# Shaping an antibody against a ribonuclease P protein

Our target is the ribonuclease P protein component from the Patescibacteria group.

Here is its sequence: MFAKSNRLKKTVDFRNVSRKGMSFSGEFVQIRFLPNDHDSCRFGFVAGLKVSKKAVVRNKIRRRLSETVKLLTPLINKNFDILIFAKTKIAGKNQKEIAKDVENIFKKAGIYNS

And here is our starting antibody Fv, with each chain numbered sequentially: VH: QVQLQESGPGLVKPSETLSLTCTVSGFSVSDYLLHWVRQAPGKGLEWLGVINGEGDTEYNTPFTSRLTISVDTSKNQFSLKLSSVTAADTAVYYCARLADLAFDHWGQGTLVTVSS VL: EIVLTQSPDFQSVTPKEKVTITCRASQSVRKYLHWYQQKPDQSPKLLIKHATTLESGIPSRFSGSGSGTDFTLTINSLEAEDAATYYCQQLDSFSSTFGQGTKLEIK

The two are predicted to dock like this:
């Protein structure tokens, strides 16, 4: 999981990203990016009830997403507030499959320095 | 082959709306950030705005009240509308694709003249 | 907004000589500064991305250097076909700005 300074915490920050950010969809996730004036990227991970009714499963998905995105964060060239939404198709996918989807989204957004 | 092509009227009357379309081939408008850039005769490049495949936009500040960029994924096109034009809006208008933080492909440009 | 200032605005140069063009950013853009060539009546063409990386198909006489706020485009042995206007460009999040341009002419 990310350090506290890399976590979206306030409801207003989640709302701002949701309303003002740019959204990019992959096969397994949707990611929304909003530029920030902070010294680092800040992340929120969302797995809704339509992904799984079981809280244990949703928490596992959020943890897997967090671990995957942490590995890719050094390649992001600017500071953003970022929301990552799990799609229903994420069920049963391994970390490599999810990482490829996230990486492709970062490339589409033009924020990934390969 | 990656290609971008601007189209639209070359002459627009003052106070009316300038409307242009960029048709792309060799890639999907859903997969890249797509930009409009213009260049007044004898002047430098001026960034206008950007759109993604979901229709989210960002505009250069002076244009926020007059500029609309839209995308049509079914036609693989994106468009520009600039309202309330004046002679200062006379320029060559380019569409461009962003890849790896740079504009790797540009359209050929289309001159739009604002004249009575 | 990040402002890019190029120098010089105009330069008349002799073939086979070395040409240096600079771009200064009003705040750091790290290495994310790009160079374009625009010949008369043509679209801009990407030359160098990320300050130093030569785009495919661009002659090796072109090179780029710098990071942070100060960047340089160098043409090590100018050819007649290099007469053009050169622009630096950066991307700040989803927004972009260009330098004002440097026009090179052949003497």
């Amino acid at each position: 999981m990310f350090a506290k300074s890399n976590r979206l915490k306030k409801t207003v920050d989640f709302r701002n990203v949701s309303r003002k950010g740019m959204s990019f969809s992959g096969e397994f996730v949707q990611i929304r990016f909003l530029p920030n004036d902070h010294d680092s990227c800040r992340f929120g991970f969302v797995a809704g009830l339509k992904v799984s009714k079981k809280a244990v499963v949703r928490n596992k998905i959020r943890r897997r997403l967090s671990e995957t995105v942490k590995l890719l964060t050094p390649l992001i060239n600017k500071n953003f507030d970022i929301l990552i939404f799990a799609k229903t198709k994420i069920a049963g996918k391994n970390q490599k499959e999810i990482a490829k989807d996230v990486e492709n989204i970062f490339k589409k957004a033009g924020i990934y320095n390969s | 082959q990656v290609q971008l092509q601007e189209s639209g009227p070359g002459l627009v009357k003052p106070s009316e709306t300038l409307s242009l379309t960029c048709t792309v081939s060799g890639f999907s408008v859903s997969d890249y950030l797509l930009h409009w850039v213009r260049q007044a005769p004898g002047k430098g490049l001026e960034w206008l705005g950007v759109i993604n495949g979901e229709g989210d936009t960002e505009y250069n500040t002076p244009f926020t009240s007059r500029l609309t960029i839209s995308v049509d994924t079914s036609k693989n096109q994106f468009s520009l509308k600039l309202s309330s034009v004046t002679a200062a809006d006379t320029a060559v208008y380019y569409c461009a694709r962003l890849a790896d933080l740079a504009f790797d492909h540009w359209g050929q440009g289309t001159l739009v003249t604002v004249s009575s | 907004e990040i402002v890019l200032t190029q120098s010089p605005d105009f330069q008349s140069v002799t073939p086979k000589e070395k040409v240096t063009i600079t771009c200064r950013a009003s705040q750091s853009v790290r290495k994310y500064l790009h160079w374009y060539q625009q010949k008369p009546d043509q679209s801009p063409k990407l030359l160098i991305k990320h300050a130093t990386t030569l785009e495919s198909g661009i002659p090796s006489r072109f090179s780029g250097s710098g990071s942070g706020t100060d960047f340089t485009l160098t043409i090590n042995s100018l050819e007649a076909e290099d007469a053009a206007t050169y622009y630096c460009q950066q991307l700040d999040s989803f927004s972009s700005t260009f330098g004002q341009g440097t026009k090179l002419e052949i003497k």

Every structure and change in binding you will meet is a computer prediction, not a measurement.

## Step 1: Heavy positions 58 and 101

We begin with heavy Glu58→Gln + heavy Leu101→Ile. The glutamate, in CDR-H2, grazes target Met22, while the leucine, in CDR-H3, rests against target Asn77 and Gly110.

The pair comes out level in the prediction, so the starting design remains our reference, the one to beat. Heavy Gln58 hydrogen-bonds to the target's Lys20 backbone and leans on Met22, but the isoleucine loses Asn77. Perhaps gain and loss cancel.

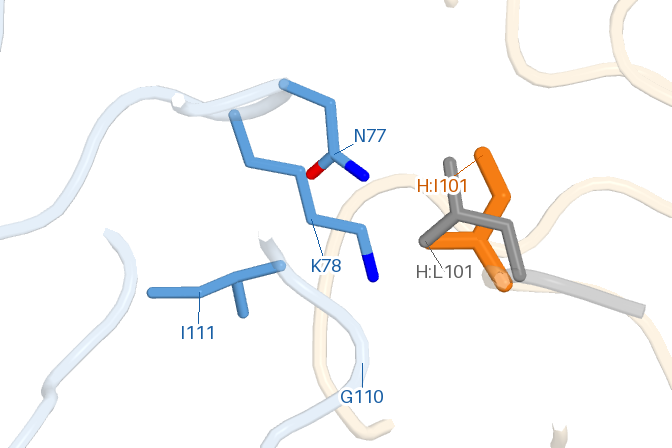
Heavy Leu101→Ile, with the old side chain gray, the new one orange, and target Asn77, Lys78, Gly110 and Ile111 blue. Each close-up shows one of several predicted models, with close polar atoms joined by dashes; the description keeps to bonds found in a majority of the models.

## Step 2: Heavy 101 and light 94

Now take heavy Leu101→Gln + light Phe94→Tyr. The leucine meets target Asn77 and Gly110; the CDR-L3 phenylalanine nestles among target Met22, Phe24, Phe33, Pro35 and Phe80.

This one comes out behind in the prediction. The tyrosine loses target Phe24 and Phe33, and the glutamine only skims the surface. Both swaps add polarity where nonpolar packing may be preferred, and we cannot separate them.

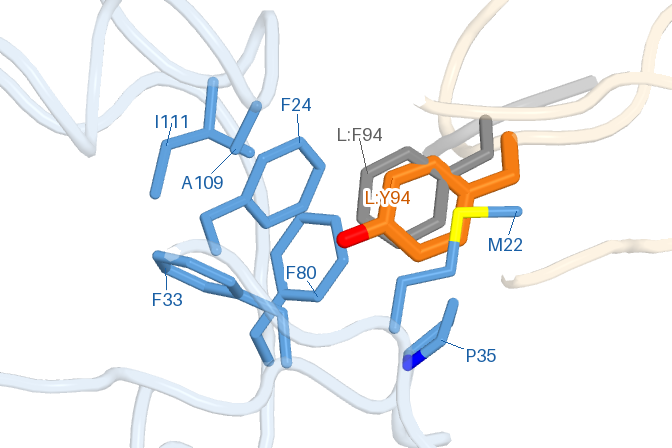
Light Phe94→Tyr among target Met22, Phe24, Phe33, Pro35 and Phe80.

## Step 3: Heavy positions 34 and 58

Next comes heavy Leu34→Trp + heavy Glu58→Lys. The leucine, in CDR-H1, has no lasting target contact, and the glutamate just brushes target Met22.

The prediction puts this pair far ahead, and it becomes the reference. Heavy Lys58 hydrogen-bonds to the target's Lys20 backbone and lies against Lys20 and Met22. The pose shifts too: heavy Tyr32 gains a backbone hydrogen bond with target Lys108, heavy Asp31 trades its salt bridge there for packing, and heavy Leu33 reaches target Met22.

Is the lysine responsible? We cannot say. Glutamine made similar contacts in step 1 without a net gain, and the tryptophan, though it stays off the target, might reshape its loop.

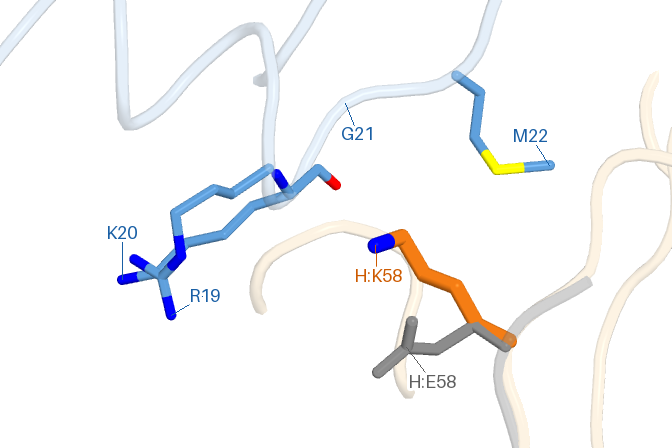
Heavy Glu58→Lys near target Arg19 to Met22, with the old binder laid onto the new pose.

## Step 4: Heavy position 33

Consider heavy Leu33→Thr. This CDR-H1 leucine now presses against target Met22 and Phe24.

The swap comes out behind in the prediction, so leucine stays. Threonine hardly reaches either residue; it is probably too short and polar for this greasy patch.

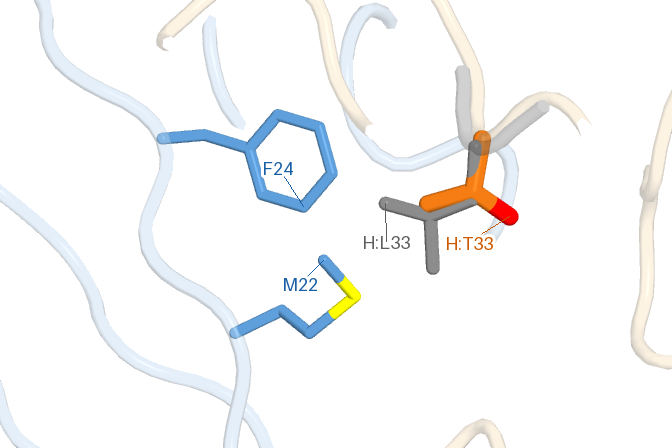
Heavy Leu33→Thr beside target Met22 and Phe24.

## Step 5: Heavy position 99

What about heavy Ala99→Tyr? This CDR-H3 alanine makes no regular contact with the target.

The prediction is about a tie, and the reference stands. The ring reaches target Gly110, but that contact alone seems to buy little.

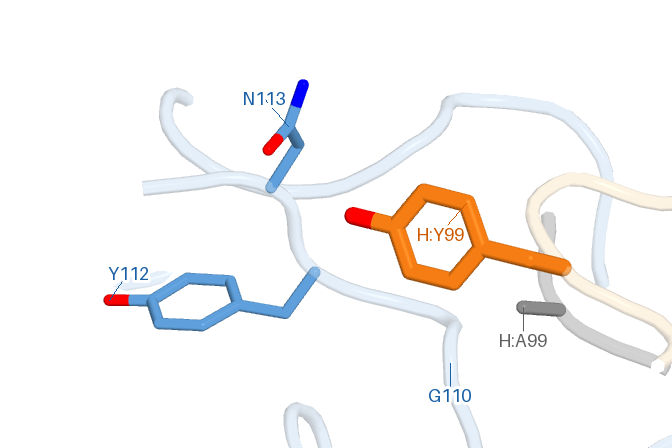
Heavy Ala99→Tyr near target Gly110, Tyr112 and Asn113.

## Step 6: Heavy position 56

Heavy Asp56→Glu lengthens a CDR-H2 side chain by one carbon. The aspartate sits against target Met22 and forms a salt bridge with target Arg32.

Glutamate comes out ahead in the prediction and joins the reference. It keeps both contacts and adds a hydrogen bond to the target's Ser23 backbone. In this pose, the extra reach plausibly lets one carboxylate serve both polar partners.

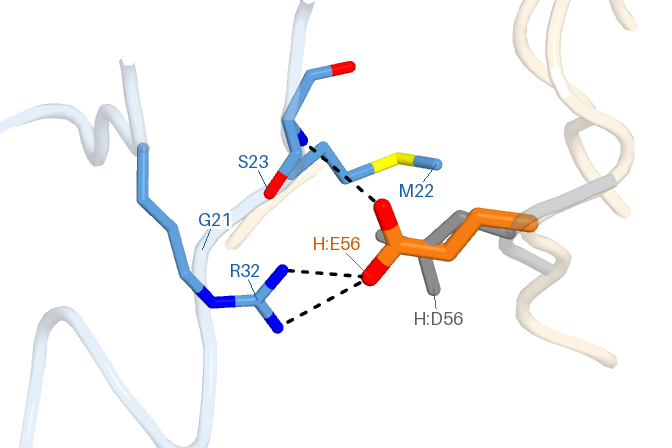
Heavy Asp56→Glu with target Met22, Ser23 and Arg32.

## Step 7: Heavy position 101

We turn to heavy Leu101→Met. In the current reference, this leucine lies on target Pro35 and Phe80.

Little changes in the prediction, and we keep leucine. Methionine covers the same residues, so one flexible hydrophobic side chain apparently stands in for another.

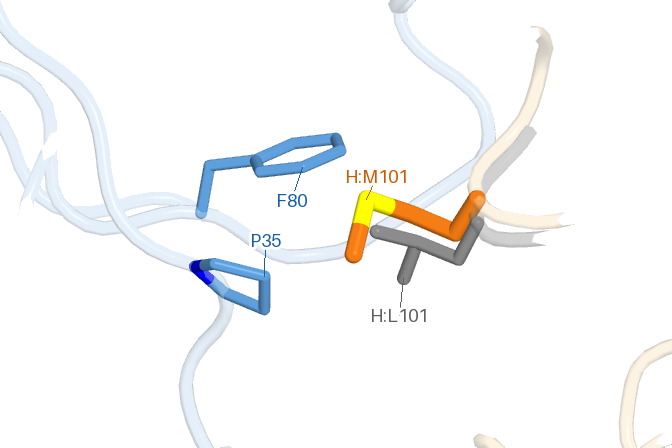
Heavy Leu101→Met beside target Pro35 and Phe80.

## Step 8: Light positions 49 and 91

Here we have light Lys49→Asn + light Leu91→Tyr. The framework lysine grazes target Ser114, and the CDR-L3 leucine grazes target Pro35.

Together they come out far behind in the prediction and are dropped. Neither new residue holds a target contact. Losing such faint contacts hardly explains the fall; the larger tyrosine might crowd the neighboring loops, but that is a guess.

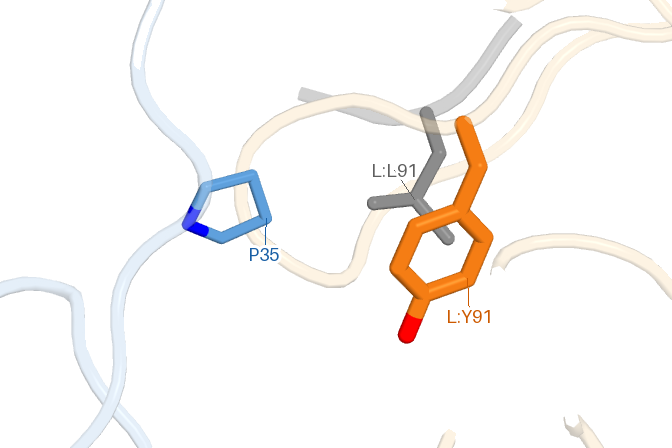
Light Leu91→Tyr with target Pro35.

## Step 9: Heavy position 100

Heavy Asp100→Asn removes a charge from CDR-H3, where the aspartate hydrogen-bonds to target Asn77.

It draws level in the prediction, leaving the reference alone. The asparagine bonds instead to the backbone of target Gly110 and Tyr112, which looks like an even exchange.

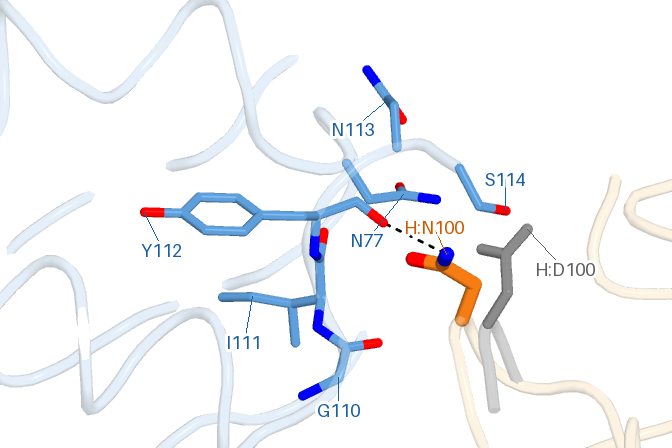
Heavy Asp100→Asn near target Asn77, Gly110 and Tyr112.

## Step 10: Heavy 99 and light 30

Now try heavy Ala99→Tyr + light Arg30→Ser. The alanine still sits clear of the target. The CDR-L1 arginine leans on target Asp37, bonds to the backbone of Asp37 and His38, and forms a salt bridge with Asp39.

In the prediction this pair comes out ahead, and both swaps enter the reference. The tyrosine meets target Gly110, while the serine keeps only the packing against Asp37.

Tyrosine alone was neutral on an earlier reference, which points to the serine or the combination. The contacts do not explain the gain, though exposed salt bridges often repay little of the cost of immobilizing a long side chain.

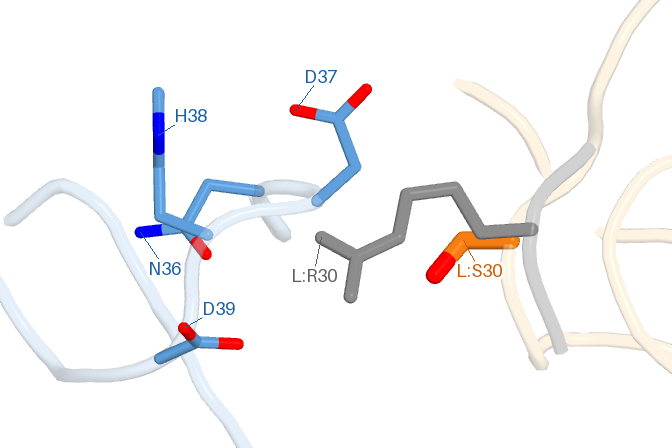
Light Arg30→Ser beside target Asn36, Asp37, His38 and Asp39.

## Step 11: Heavy position 56

With heavy Glu56→Leu, we replace the residue that touches the target's Met22, Ser23 backbone and Arg32.

Leucine lands far behind in the prediction, so glutamate stays. Packing against target Met22 survives, but the hydrogen bond and salt bridge vanish. The pose moves, and heavy Tyr32 loses target Lys108 and Gly110. The carboxylate likely helps anchor the whole arrangement.

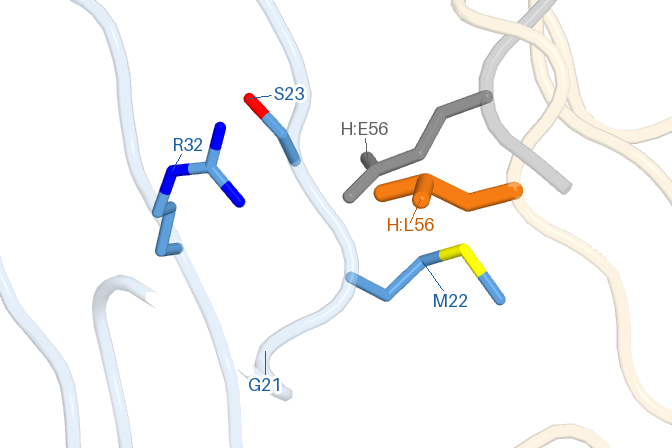
Heavy Glu56→Leu with target Met22, Ser23 and Arg32.

## Step 12: Heavy positions 100 and 101

Two familiar swaps meet in heavy Asp100→Asn + heavy Leu101→Met. The aspartate now has a salt bridge with target Lys78 and a backbone hydrogen bond with Gly110; the leucine covers target Pro35, Lys78 and Phe80.

The pair comes out about even in the prediction and is not kept. Both residues let go of target Lys78, while the asparagine bonds to target Asn77 and light Lys31 picks up target Asn79, possibly in compensation.

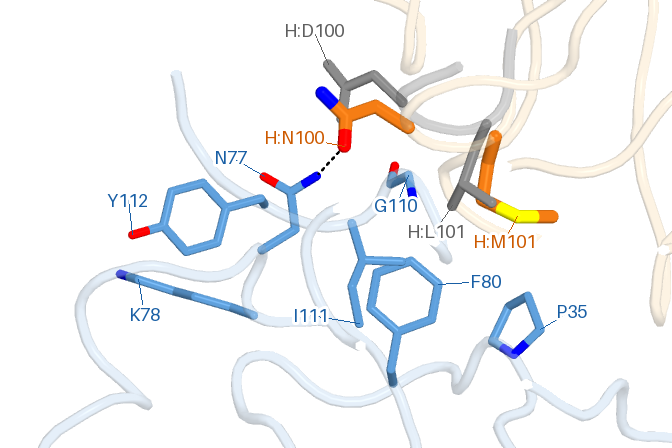
Heavy Asp100→Asn + heavy Leu101→Met among target Pro35, Asn77, Lys78, Phe80 and Gly110.

## Step 13: Heavy 101 and light 91

Aromatic rings arrive with heavy Leu101→Phe + light Leu91→Trp. The heavy leucine rests on target Pro35, Lys78 and Phe80, and the light one brushes Pro35.

The prediction leaves this variant far behind, and the reference holds. The phenylalanine sits instead against target Asn77, Gly110 and Ile111, the tryptophan finds no stable target contact, and heavy Asp100 loses its salt bridge. Either ring may be too bulky, though notice that step 8 also put an aromatic at light 91.

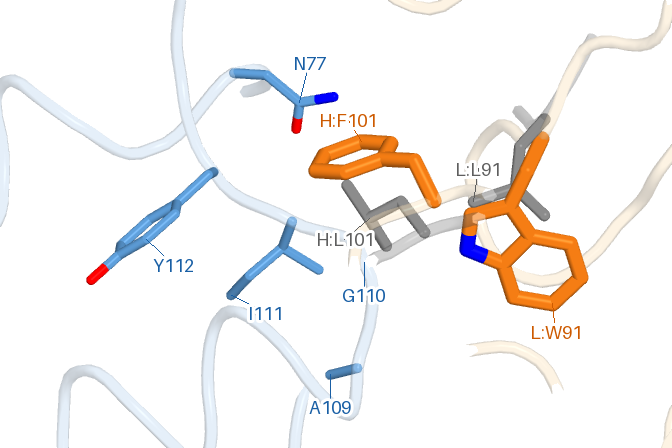
Heavy Leu101→Phe + light Leu91→Trp with target Asn77, Gly110 and Ile111, the old binder laid onto the new pose.

## Step 14: Heavy positions 101 and 103

Take heavy Leu101→Met + heavy Phe103→Leu. The leucine touches target Pro35, Lys78 and Phe80; the phenylalanine, also in CDR-H3, has no consistent target partner.

We get another predicted tie and keep the reference. Methionine retains target Pro35 and Phe80, and heavy Leu103 stays off the target, so the packing that matters probably survives.

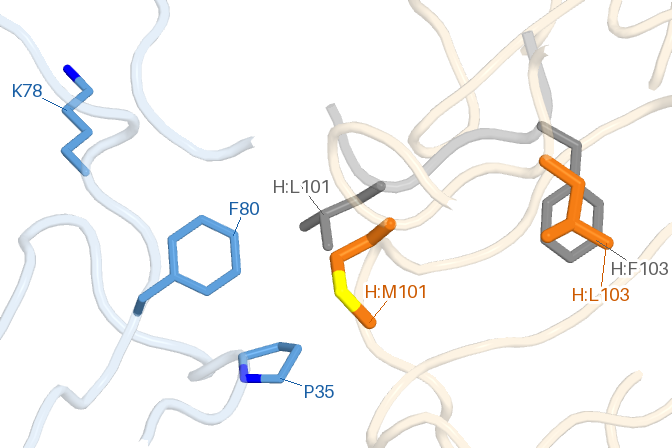
Heavy Leu101→Met + heavy Phe103→Leu with target Pro35, Lys78 and Phe80.

## Step 15: Heavy positions 30 and 56

Now consider heavy Ser30→Asp + heavy Glu56→Asp. The CDR-H1 serine skims target Phe24 and Lys108, and the glutamate engages target Met22, Ser23 and Arg32.

These come out behind in the prediction, and neither is kept. Heavy Asp30 remains peripheral, while heavy Asp56 keeps its salt bridge but loses the target's Ser23 backbone. That mirrors step 6, making the shortened acid the likelier cause.

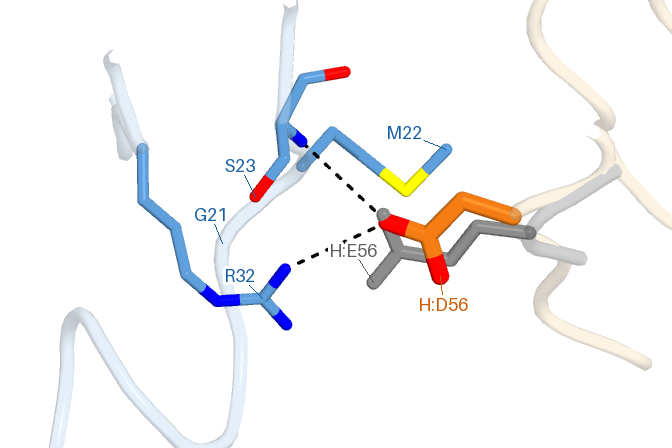
Heavy Glu56→Asp with target Met22, Ser23 and Arg32.

## What this target wants

Our best design is the reference from step 10, carrying heavy Leu34→Trp + heavy Asp56→Glu + heavy Glu58→Lys + heavy Ala99→Tyr + light Arg30→Ser. It comes out far ahead of the start in the prediction, with a confidently modelled interface.

Here is its sequence: VH: QVQLQESGPGLVKPSETLSLTCTVSGFSVSDYLWHWVRQAPGKGLEWLGVINGEGETKYNTPFTSRLTISVDTSKNQFSLKLSSVTAADTAVYYCARLYDLAFDHWGQGTLVTVSS VL: EIVLTQSPDFQSVTPKEKVTITCRASQSVSKYLHWYQQKPDQSPKLLIKHATTLESGIPSRFSGSGSGTDFTLTINSLEAEDAATYYCQQLDSFSSTFGQGTKLEIK

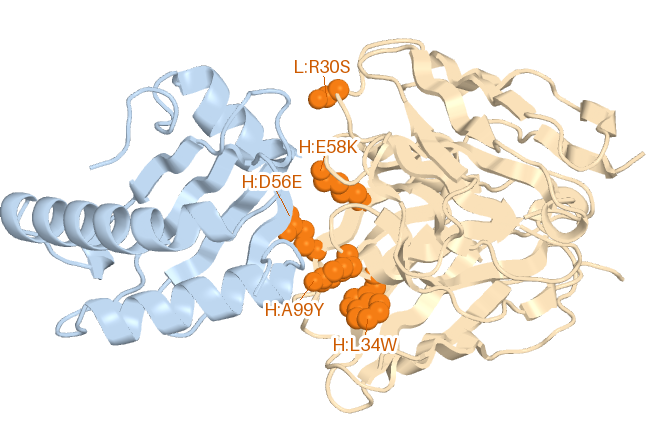
The whole final complex, with the target pale blue, the binder pale orange and the side chains that differ from the start as orange spheres.

So what do the predictions favor? Most clearly, glutamate at heavy 56, an acid long enough to reach both target Arg32 and the Ser23 backbone. They also favor nonpolar cover: leucine at heavy 33 over target Met22 and Phe24, leucine or methionine at heavy 101 over target Pro35 and Phe80, and probably phenylalanine at light 94. Heavy Trp34 with heavy Lys58, and heavy Tyr99 with light Ser30, earn their places as pairs.

The predictions argue against shortening or neutralizing heavy 56 and against a small polar residue at heavy 33. With less certainty, because those swaps came in company, they also disfavor aromatic bulk at light 91 or heavy 101, and added polarity at light 94 or heavy 101.